Editing a minibinder against a reverse transcriptase RNase H-like protein

The target is a reverse transcriptase RNase H-like domain-containing protein from Austropuccinia psidii MF-1.

Target sequence: MPNWNIPFKLYIDACGDGSGAALHQVQIIYDKPTEGPVCYISRQIKPTEAIYGASQMECLCLVWALEKLHYYVDGSVFEVITDCNAVKSLLNMRTPNRHMFRWHIAIKEYRAKMTIVHKAGNIHKNADGLRR

Starting binder: NEEILELPRRMLMVLRMYGEIDEEEAVELYEDVRDNLPEDMTLEAYKRHARRSIKALKRQGYDKDMVKKLQELVKNA

Co-folded model of the target and the binder:
């Protein structure tokens, strides 16, 4: 069971065979901050998604993760850990269309509770490089 | 970049041919890519990402002819 009074960390990985996300929390154990997993989710890509570049795929992954993890993050403050500026790109779109508009709205819904943090190097490399 | 955009245009035509999308969705998806293509995107970087996505579609079991046509489009761009 997660502790609803402690902020979540949401790690986004849009590389590899599909999209994945890991939800973590940092709890104080023996007076030390200790980060631990809450859950992991993944999805397979759709044919339409093959036309997207890396930035769009990361935005899609974030939107999908927020929908899947709504139960955990709704009403909570959380950080999104990503290795690029995909969220900034989505927020700065010149001409949103139907797909990008839905993504824009979905992210905006969490904007006041969500903080975007640049991913530190190897600290987020869980099993992403072992399978090929 | 008009040169780069020809590739997603052709990929969308293949997806429509195999019934994955209709014409209206193809237009919307093309506009998505056109309007949000990074300013510094190169054709080779776009092709690299497309190859990885198509490889994933192959592993997921999508129509073999569709996958082959997509792979050829990326290779020949």
């Amino acid at each position: 069971m997660p502790n609803w009074n402690i902020p979540f960390k949401l790690y986004i990985d849009a590389c590899g065979d599909g999209s994945g996300a890991a939800l973590h929390q940092v709890q104080i154990i023996y007076d030390k901050p200790t980060e631990g997993p809450v859950c992991y989710i993944s999805r397979q890509i759709k044919p339409t998604e093959a036309i997207y570049g890396a930035s769009q795929m990361e935005c899609l992954c974030l939107v999908w993760a927020l929908e899947k993890l709504h139960y955990y993050v709704d009403g909570s403050v959380f950080e999104v850990i990503t290795d690029c500026n995909a969220v900034k790109s989505l927020l700065n779109m010149r001409t949103p269309n139907r797909h990008m508009f839905r993504w824009h709205i979905a992210i905006k819904e969490y904007r006041a509770k969500m903080t975007i943090v640049h991913k530190a190097g190897n600290i987020h490399k869980n099993a992403d490089g072992l399978r090929r | 970049n008009e040169e780069i955009l020809e590739l997603p245009r052709r990929m969308l035509m293949v997806l429509r041919m195999y019934g994955e999308i209709d014409e209206e969705e193809a237009v919307e998806l093309y506009e998505d890519v056109r309007d949000n293509l990074p300013e510094d995107m190169t054709l080779e970087a776009y092709k690299r990402h497309a190859r990885r996505s198509i490889k994933a579609l192959k592993r997921q079991g999508y129509d073999k002819d569709m996958v082959k046509k997509l792979q050829e489009l990326v290779k020949n761009a």

All structures and binding outcomes here are computed, not measured.

1. Q: The binder's H49 hydrogen-bonds to the backbone of target Y52 and rests against target G53, A54 and M57. What does H49S do? A: It is expected to enhance affinity, and this design becomes the current lead. Serine gives up M57 but bonds to the backbones of both Y52 and A54. A small hydroxyl probably fits this turn better than a ring.

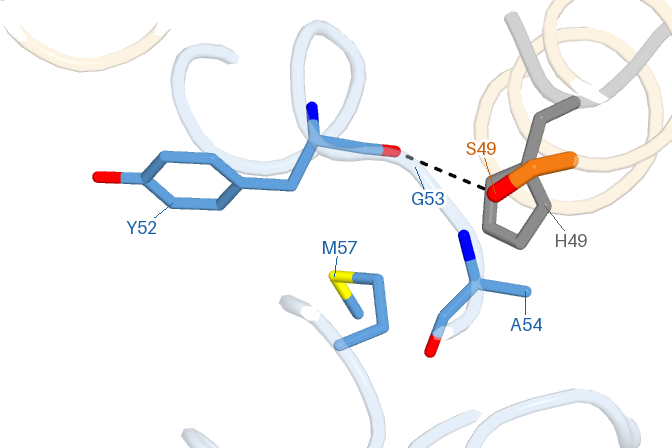
H49S beside target Y52, G53, A54 and M57, with the old side chain gray, the new one orange and target residues blue. The close-ups each come from a single predicted structure, whose polar contacts are dashed; the text follows the consensus of the predictions, so the two can differ.

2. Q: Binder L29 contacts target T48, I51 and H99, while binder R52 grazes target C15. How does L29Q+R52W fare? A: It is predicted to bind much more weakly. Tryptophan reaches target C15 and A54, but glutamine keeps only T48. Losing leucine's nonpolar contacts may outweigh the gain.

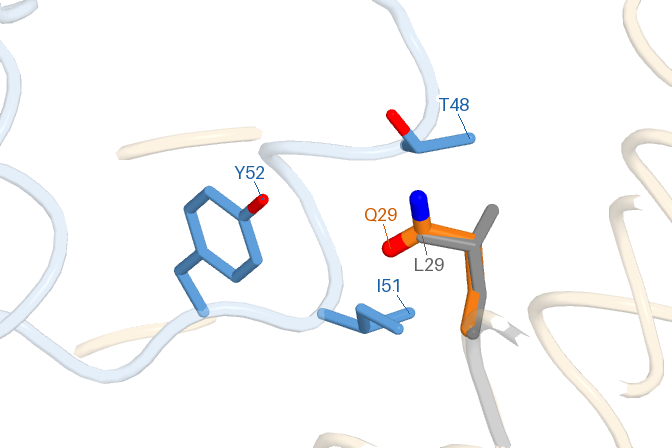
L29Q near target T48, I51 and Y52, with the old binder laid onto the new pose.

3. Q: Binder N36 touches target Q56, M93 and M100, binder R52 skims target C15, and binder Q60 meets target Q44 and bonds to the I45 backbone. What about N36L+R52Y+Q60L? A: The calculation strongly disfavors it. L36 trades target M93 for W103 and the tyrosine lies on target C15 and G16. L60 cannot make the backbone bond, one plausible cost.

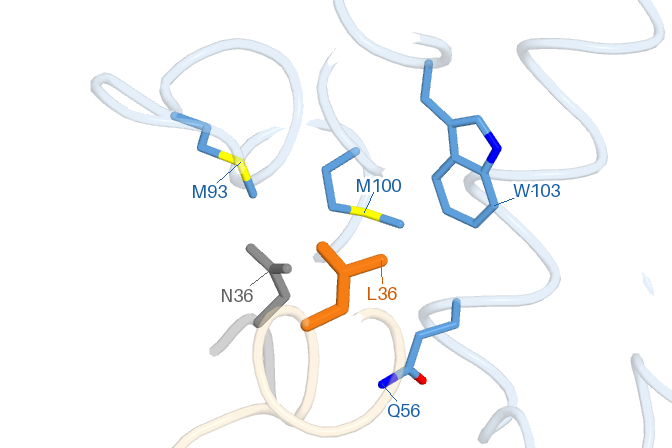
N36L among target Q56, M93, M100 and W103.

4. Q: Binder S49 bonds to the backbones of target Y52 and A54, and binder A56 touches target I45. What follows from S49T+A56G? A: Affinity is expected to fall. Threonine loses both bonds despite keeping a hydroxyl, perhaps because its methyl crowds the turn. Glycine loses I45 and may also loosen the helix.

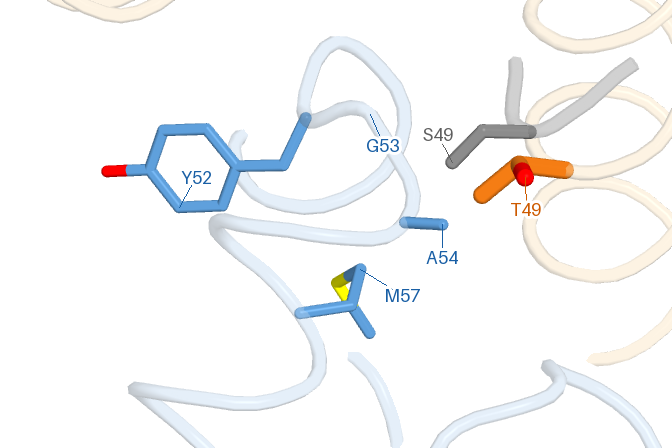
S49T beside target Y52, G53, A54 and M57.

5. Q: Binder L12 rests on target I51, and binder L29 on target T48, I51 and H99. How does L12I+L29M compare? A: It is predicted to bind more weakly. Both still touch I51, but methionine misses H99 and binder S49 loses its bond to target Y52. Even conservative swaps may shift the fit.

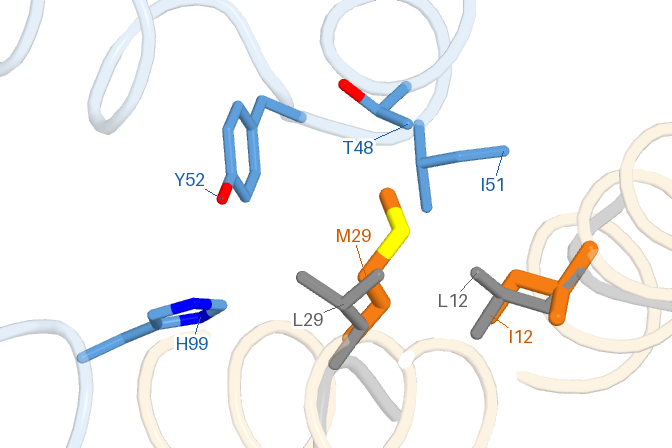
L29M and L12I near target T48, I51, Y52 and H99.

6. Q: Binder I21 brushes target T48, and binder S49 bonds to the target's Y52 and A54 backbones. What does I21N+S49N bring? A: It is expected to reduce affinity sharply, and no reliable pose emerges. Asparagine may suit the turn poorly, or removing I21 may unsettle the binder's fold.

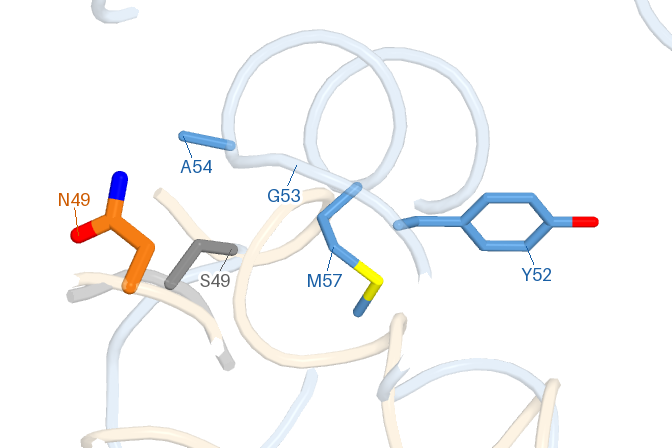
S49N by target Y52, G53, A54 and M57, with the variant laid onto the earlier pose.

7. Q: Binder L29 meets target T48, I51 and H99, and binder L57 covers target I45 and P47. What happens with L29A+L57F? A: The calculation disfavors it. Phenylalanine adds target K46 and A50, while alanine retains only T48. The ring may not compensate for the shortened side chain.

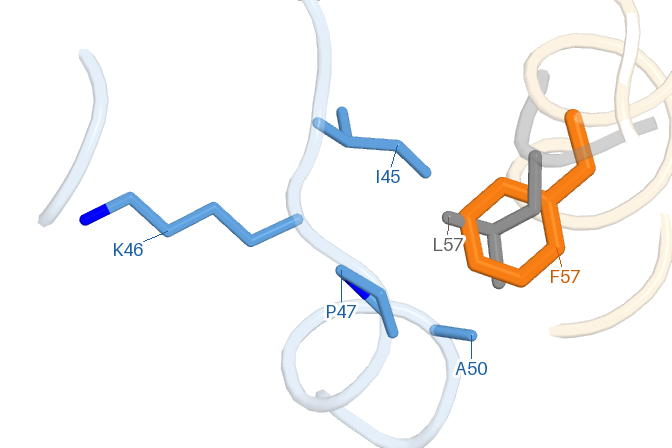
L57F beside target I45, K46, P47 and A50.

8. Q: Binder P8 grazes target I51, binder M11 touches target A50, and binder Q60 engages target Q44 and the I45 backbone. What about P8A+M11V+Q60E? A: Predicted affinity is about unchanged, so the current lead stays. A8 remains marginal, valine shifts to I51, and glutamate preserves both of glutamine's interactions, probably by accepting the same hydrogen bond.

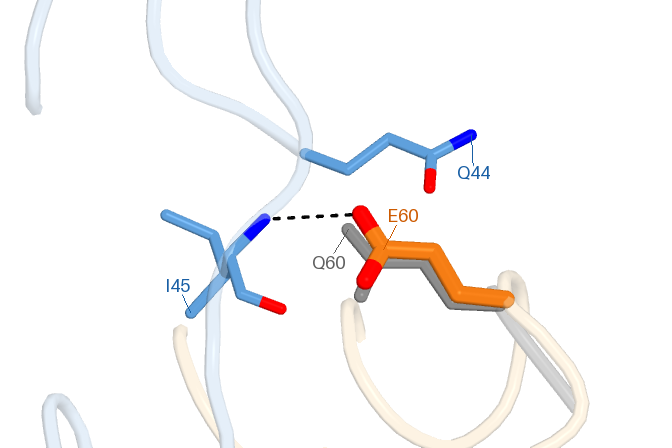
Q60E beside target Q44 and I45.

9. Q: Binder L29 contacts target T48, I51 and H99, binder I54 skims target A50, and binder Q60 bonds to the target's I45 backbone. How does L29F+I54R+Q60A do? A: Weaker binding is predicted. Phenylalanine adds target Y52, but arginine finds no stable partner and alanine drops the backbone bond, which may cancel that gain.

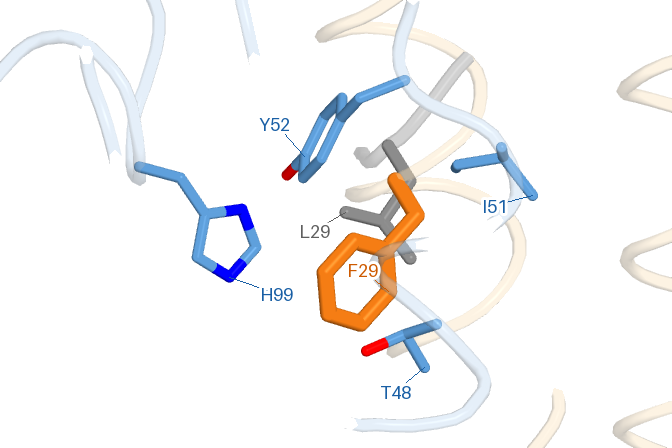
L29F among target T48, I51, Y52 and H99.

10. Q: Binder D32 bonds to target N97 and touches M100, binder V33 meets target I51 and Y52, and binder D35 grazes target T95. What does D32P+V33I+D35N change? A: The calculation is roughly indifferent, and the edits are dropped. Proline loses the N97 bond and isoleucine loses I51, while asparagine bonds to T95, possibly evening things out.

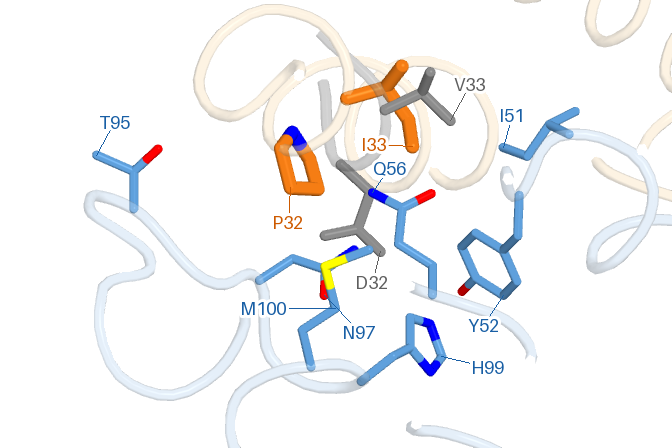
D32P and V33I near target I51, Y52, Q56, T95, N97, H99 and M100.

11. Q: The binder's A50 only just reaches the target's own A50. What is the effect of A50K? A: It is predicted to bind far more weakly, with no dependable pose. So light a contact does not explain this, though a long, charged side chain may lack room here.

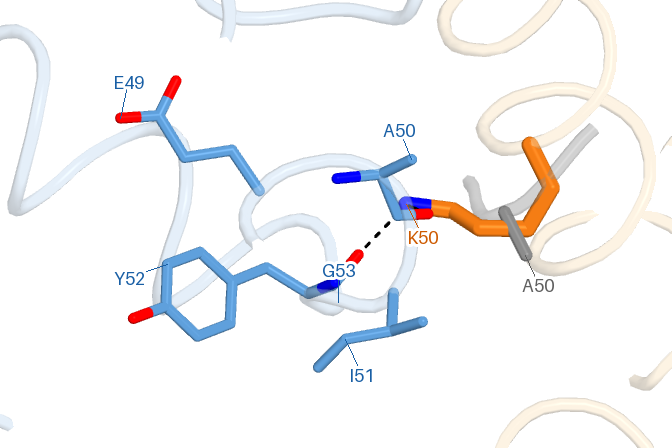
Binder A50K near target E49, A50, I51, Y52 and G53.

12. Q: Binder D32 bonds to target N97 and touches M100, while binder Y46 lies on target I51 and bonds to its backbone. How does D32G+Y46R fare? A: The calculation favors it, and both edits enter the current lead. Glycine hardly reaches the target, arginine keeps only the backbone bond, and binder E28 gains a backbone-mediated bond to N97. These contacts do not clearly explain the gain.

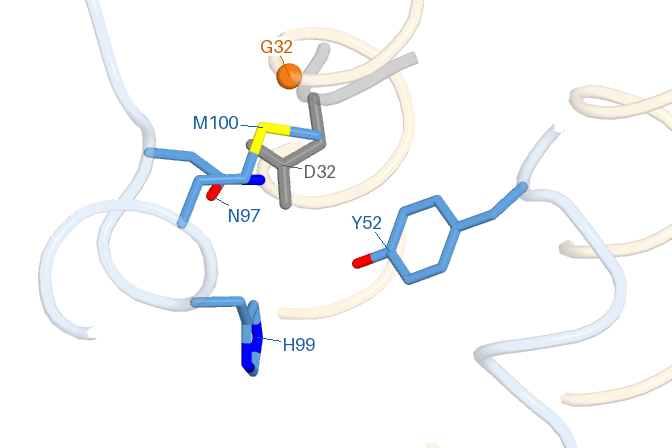
D32G near target Y52, N97, H99 and M100.

13. Q: Binder E25 brushes target H99, binder R46 bonds to the target's I51 backbone, and binder A56 touches target I45. What comes of E25P+R46L+A56D? A: Affinity is expected to drop steeply, and the pose is uncertain. Proline could strain the helix, leucine's side chain cannot hydrogen-bond, and aspartate may be repelled by target D17.

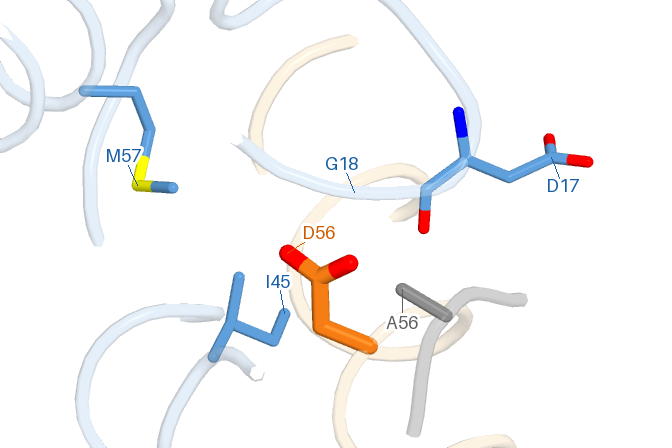
A56D near target D17, G18, I45 and M57, with the variant laid onto the earlier pose.

14. Q: Binder M11 touches target A50, binder E28 bonds to target N97 and forms a salt bridge with R98, and binder Y62 rests on target P47. What about M11I+E28S+Y62Q? A: Predicted binding hardly moves, and the current lead stands. Isoleucine adds target I51, serine keeps the N97 bond, and glutamine only skims P47. The lost salt bridge may matter little.

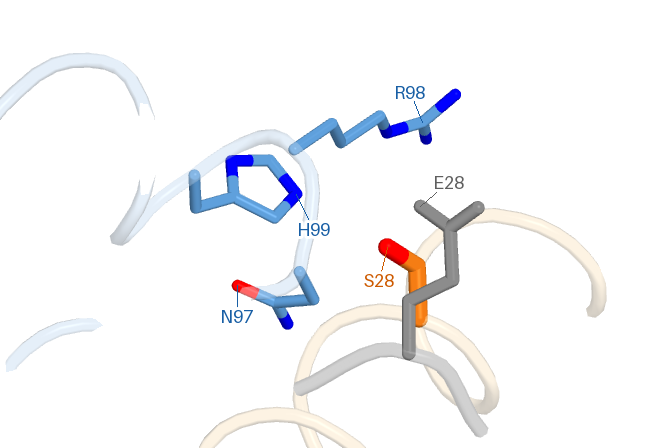
E28S beside target N97, R98 and H99.

15. Q: Binder R59 forms a salt bridge with target D17, binder Q60 bonds to the target's I45 backbone, and binder Y62 touches target P47. How does R59Y+Q60L+Y62N compare? A: It is expected to reduce affinity. Tyrosine just brushes target R131 and R132, leucine keeps only target Q44, and asparagine grazes P47. Losing the salt bridge and backbone bond together is a likely cause.

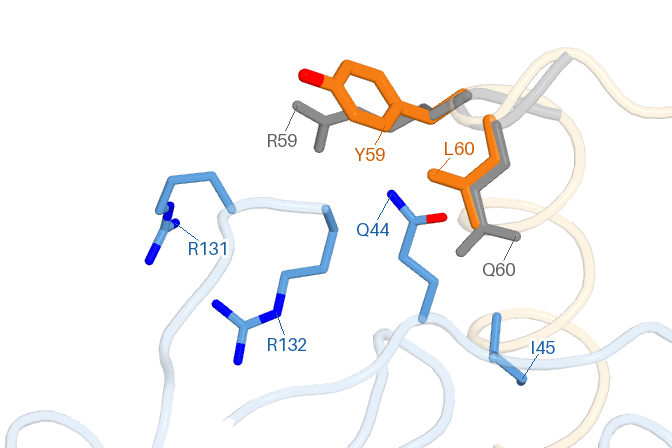
Q60L and R59Y near target Q44, I45, R131 and R132, with the old binder laid onto the new pose.

16. Q: Binder L15 sits against target P47 and T48. What does L15Y do? A: It is predicted to bind more weakly. Tyrosine keeps both contacts and adds a bond to the P47 backbone, yet binder M66 loses P47. The larger ring may displace its neighbor.

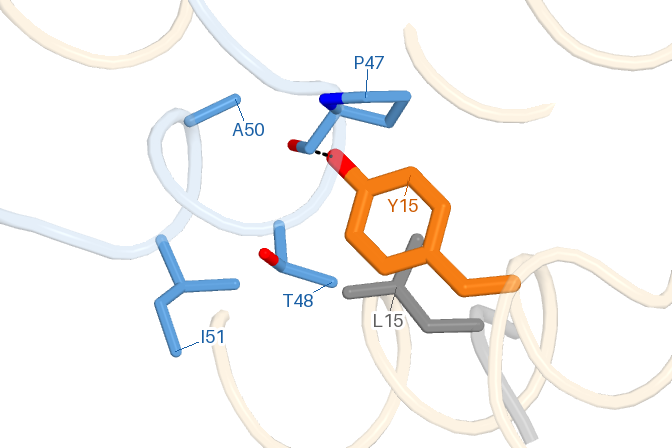
L15Y near target P47, T48, A50 and I51.

17. Q: Binder E28 engages target N97 and R98, binder R46 bonds to the target's I51 backbone, and binder Y62 rests on target P47. What happens with E28S+R46Y+Y62Q? A: Tighter binding is predicted, and all three edits join the current lead. Serine retains N97, glutamine contacts P47, and tyrosine keeps the backbone bond while covering target I51 and G53. Binder E31 and D35 also reach target P96. Trial 14 hints that the restored ring helps, but does not isolate it.

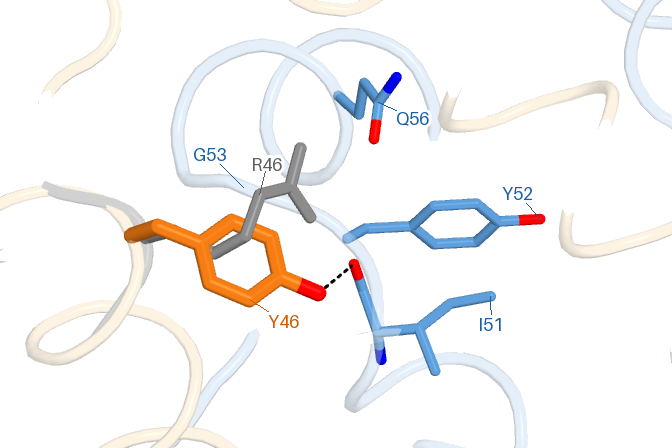
R46Y beside target I51, Y52, G53 and Q56.

18. Q: Binder R52 touches target G16, and binder A56 touches target I45. How does R52Y+A56I fare? A: It is strongly disfavored by the calculation. The tyrosine moves to target C15 and isoleucine adds G18, while more distant contacts with target Y52 and R94 vanish. The bulkier pair may tilt the binder.

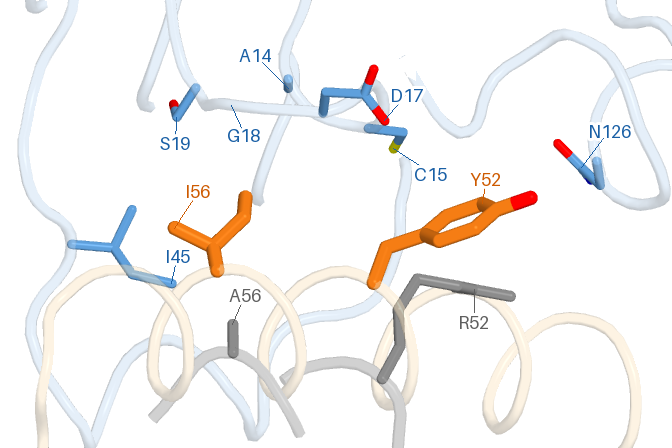
A56I and R52Y near target A14, C15, D17, G18, S19, I45 and N126.

The best design is the one from trial 17. It carries E28S+D32G+H49S+Y62Q, with Y46 restored, and is predicted to bind far more tightly than the start, in a confidently modelled pose.

Final binder: NEEILELPRRMLMVLRMYGEIDEEEAVSLYEGVRDNLPEDMTLEAYKRSARRSIKALKRQGQDKDMVKKLQELVKNA

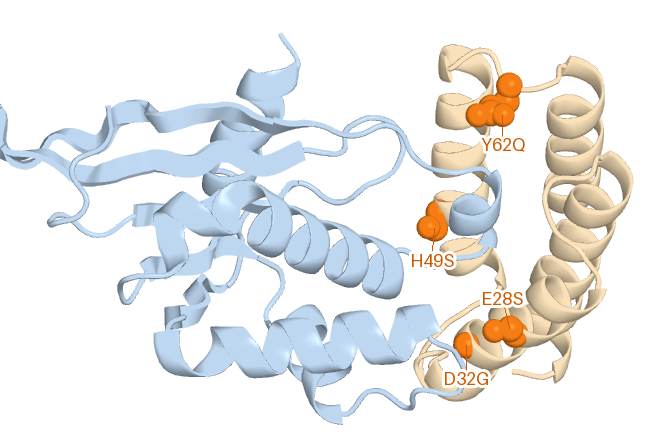
The final complex, with the target pale blue, the binder pale orange and side chains that differ from the start as orange spheres.

The predictions favor nonpolar cover over the target's I45 to Y52 stretch, supplied by binder M11, L12, L15, L29, V33, A56, L57 and M66. They also favor hydrogen bonds to exposed target backbone: a small serine at binder 49 for Y52 and A54, tyrosine or arginine at 46 for I51, and glutamine or glutamate at 60 for I45. Binder R59 supplies a polar partner for target D17, and the binder's second helix meets the target's R94 to N97 loop without appearing to need acidic side chains at 28 or 32.

The calculations argue against lysine at binder 50 and tyrosine at 15, each tested alone. Less certainly, because these edits came in combinations, they disfavor aromatic rings at 52, replacing L29, A56 or S49, and nonpolar residues at 60. Extra contacts alone do not ensure tighter predicted binding.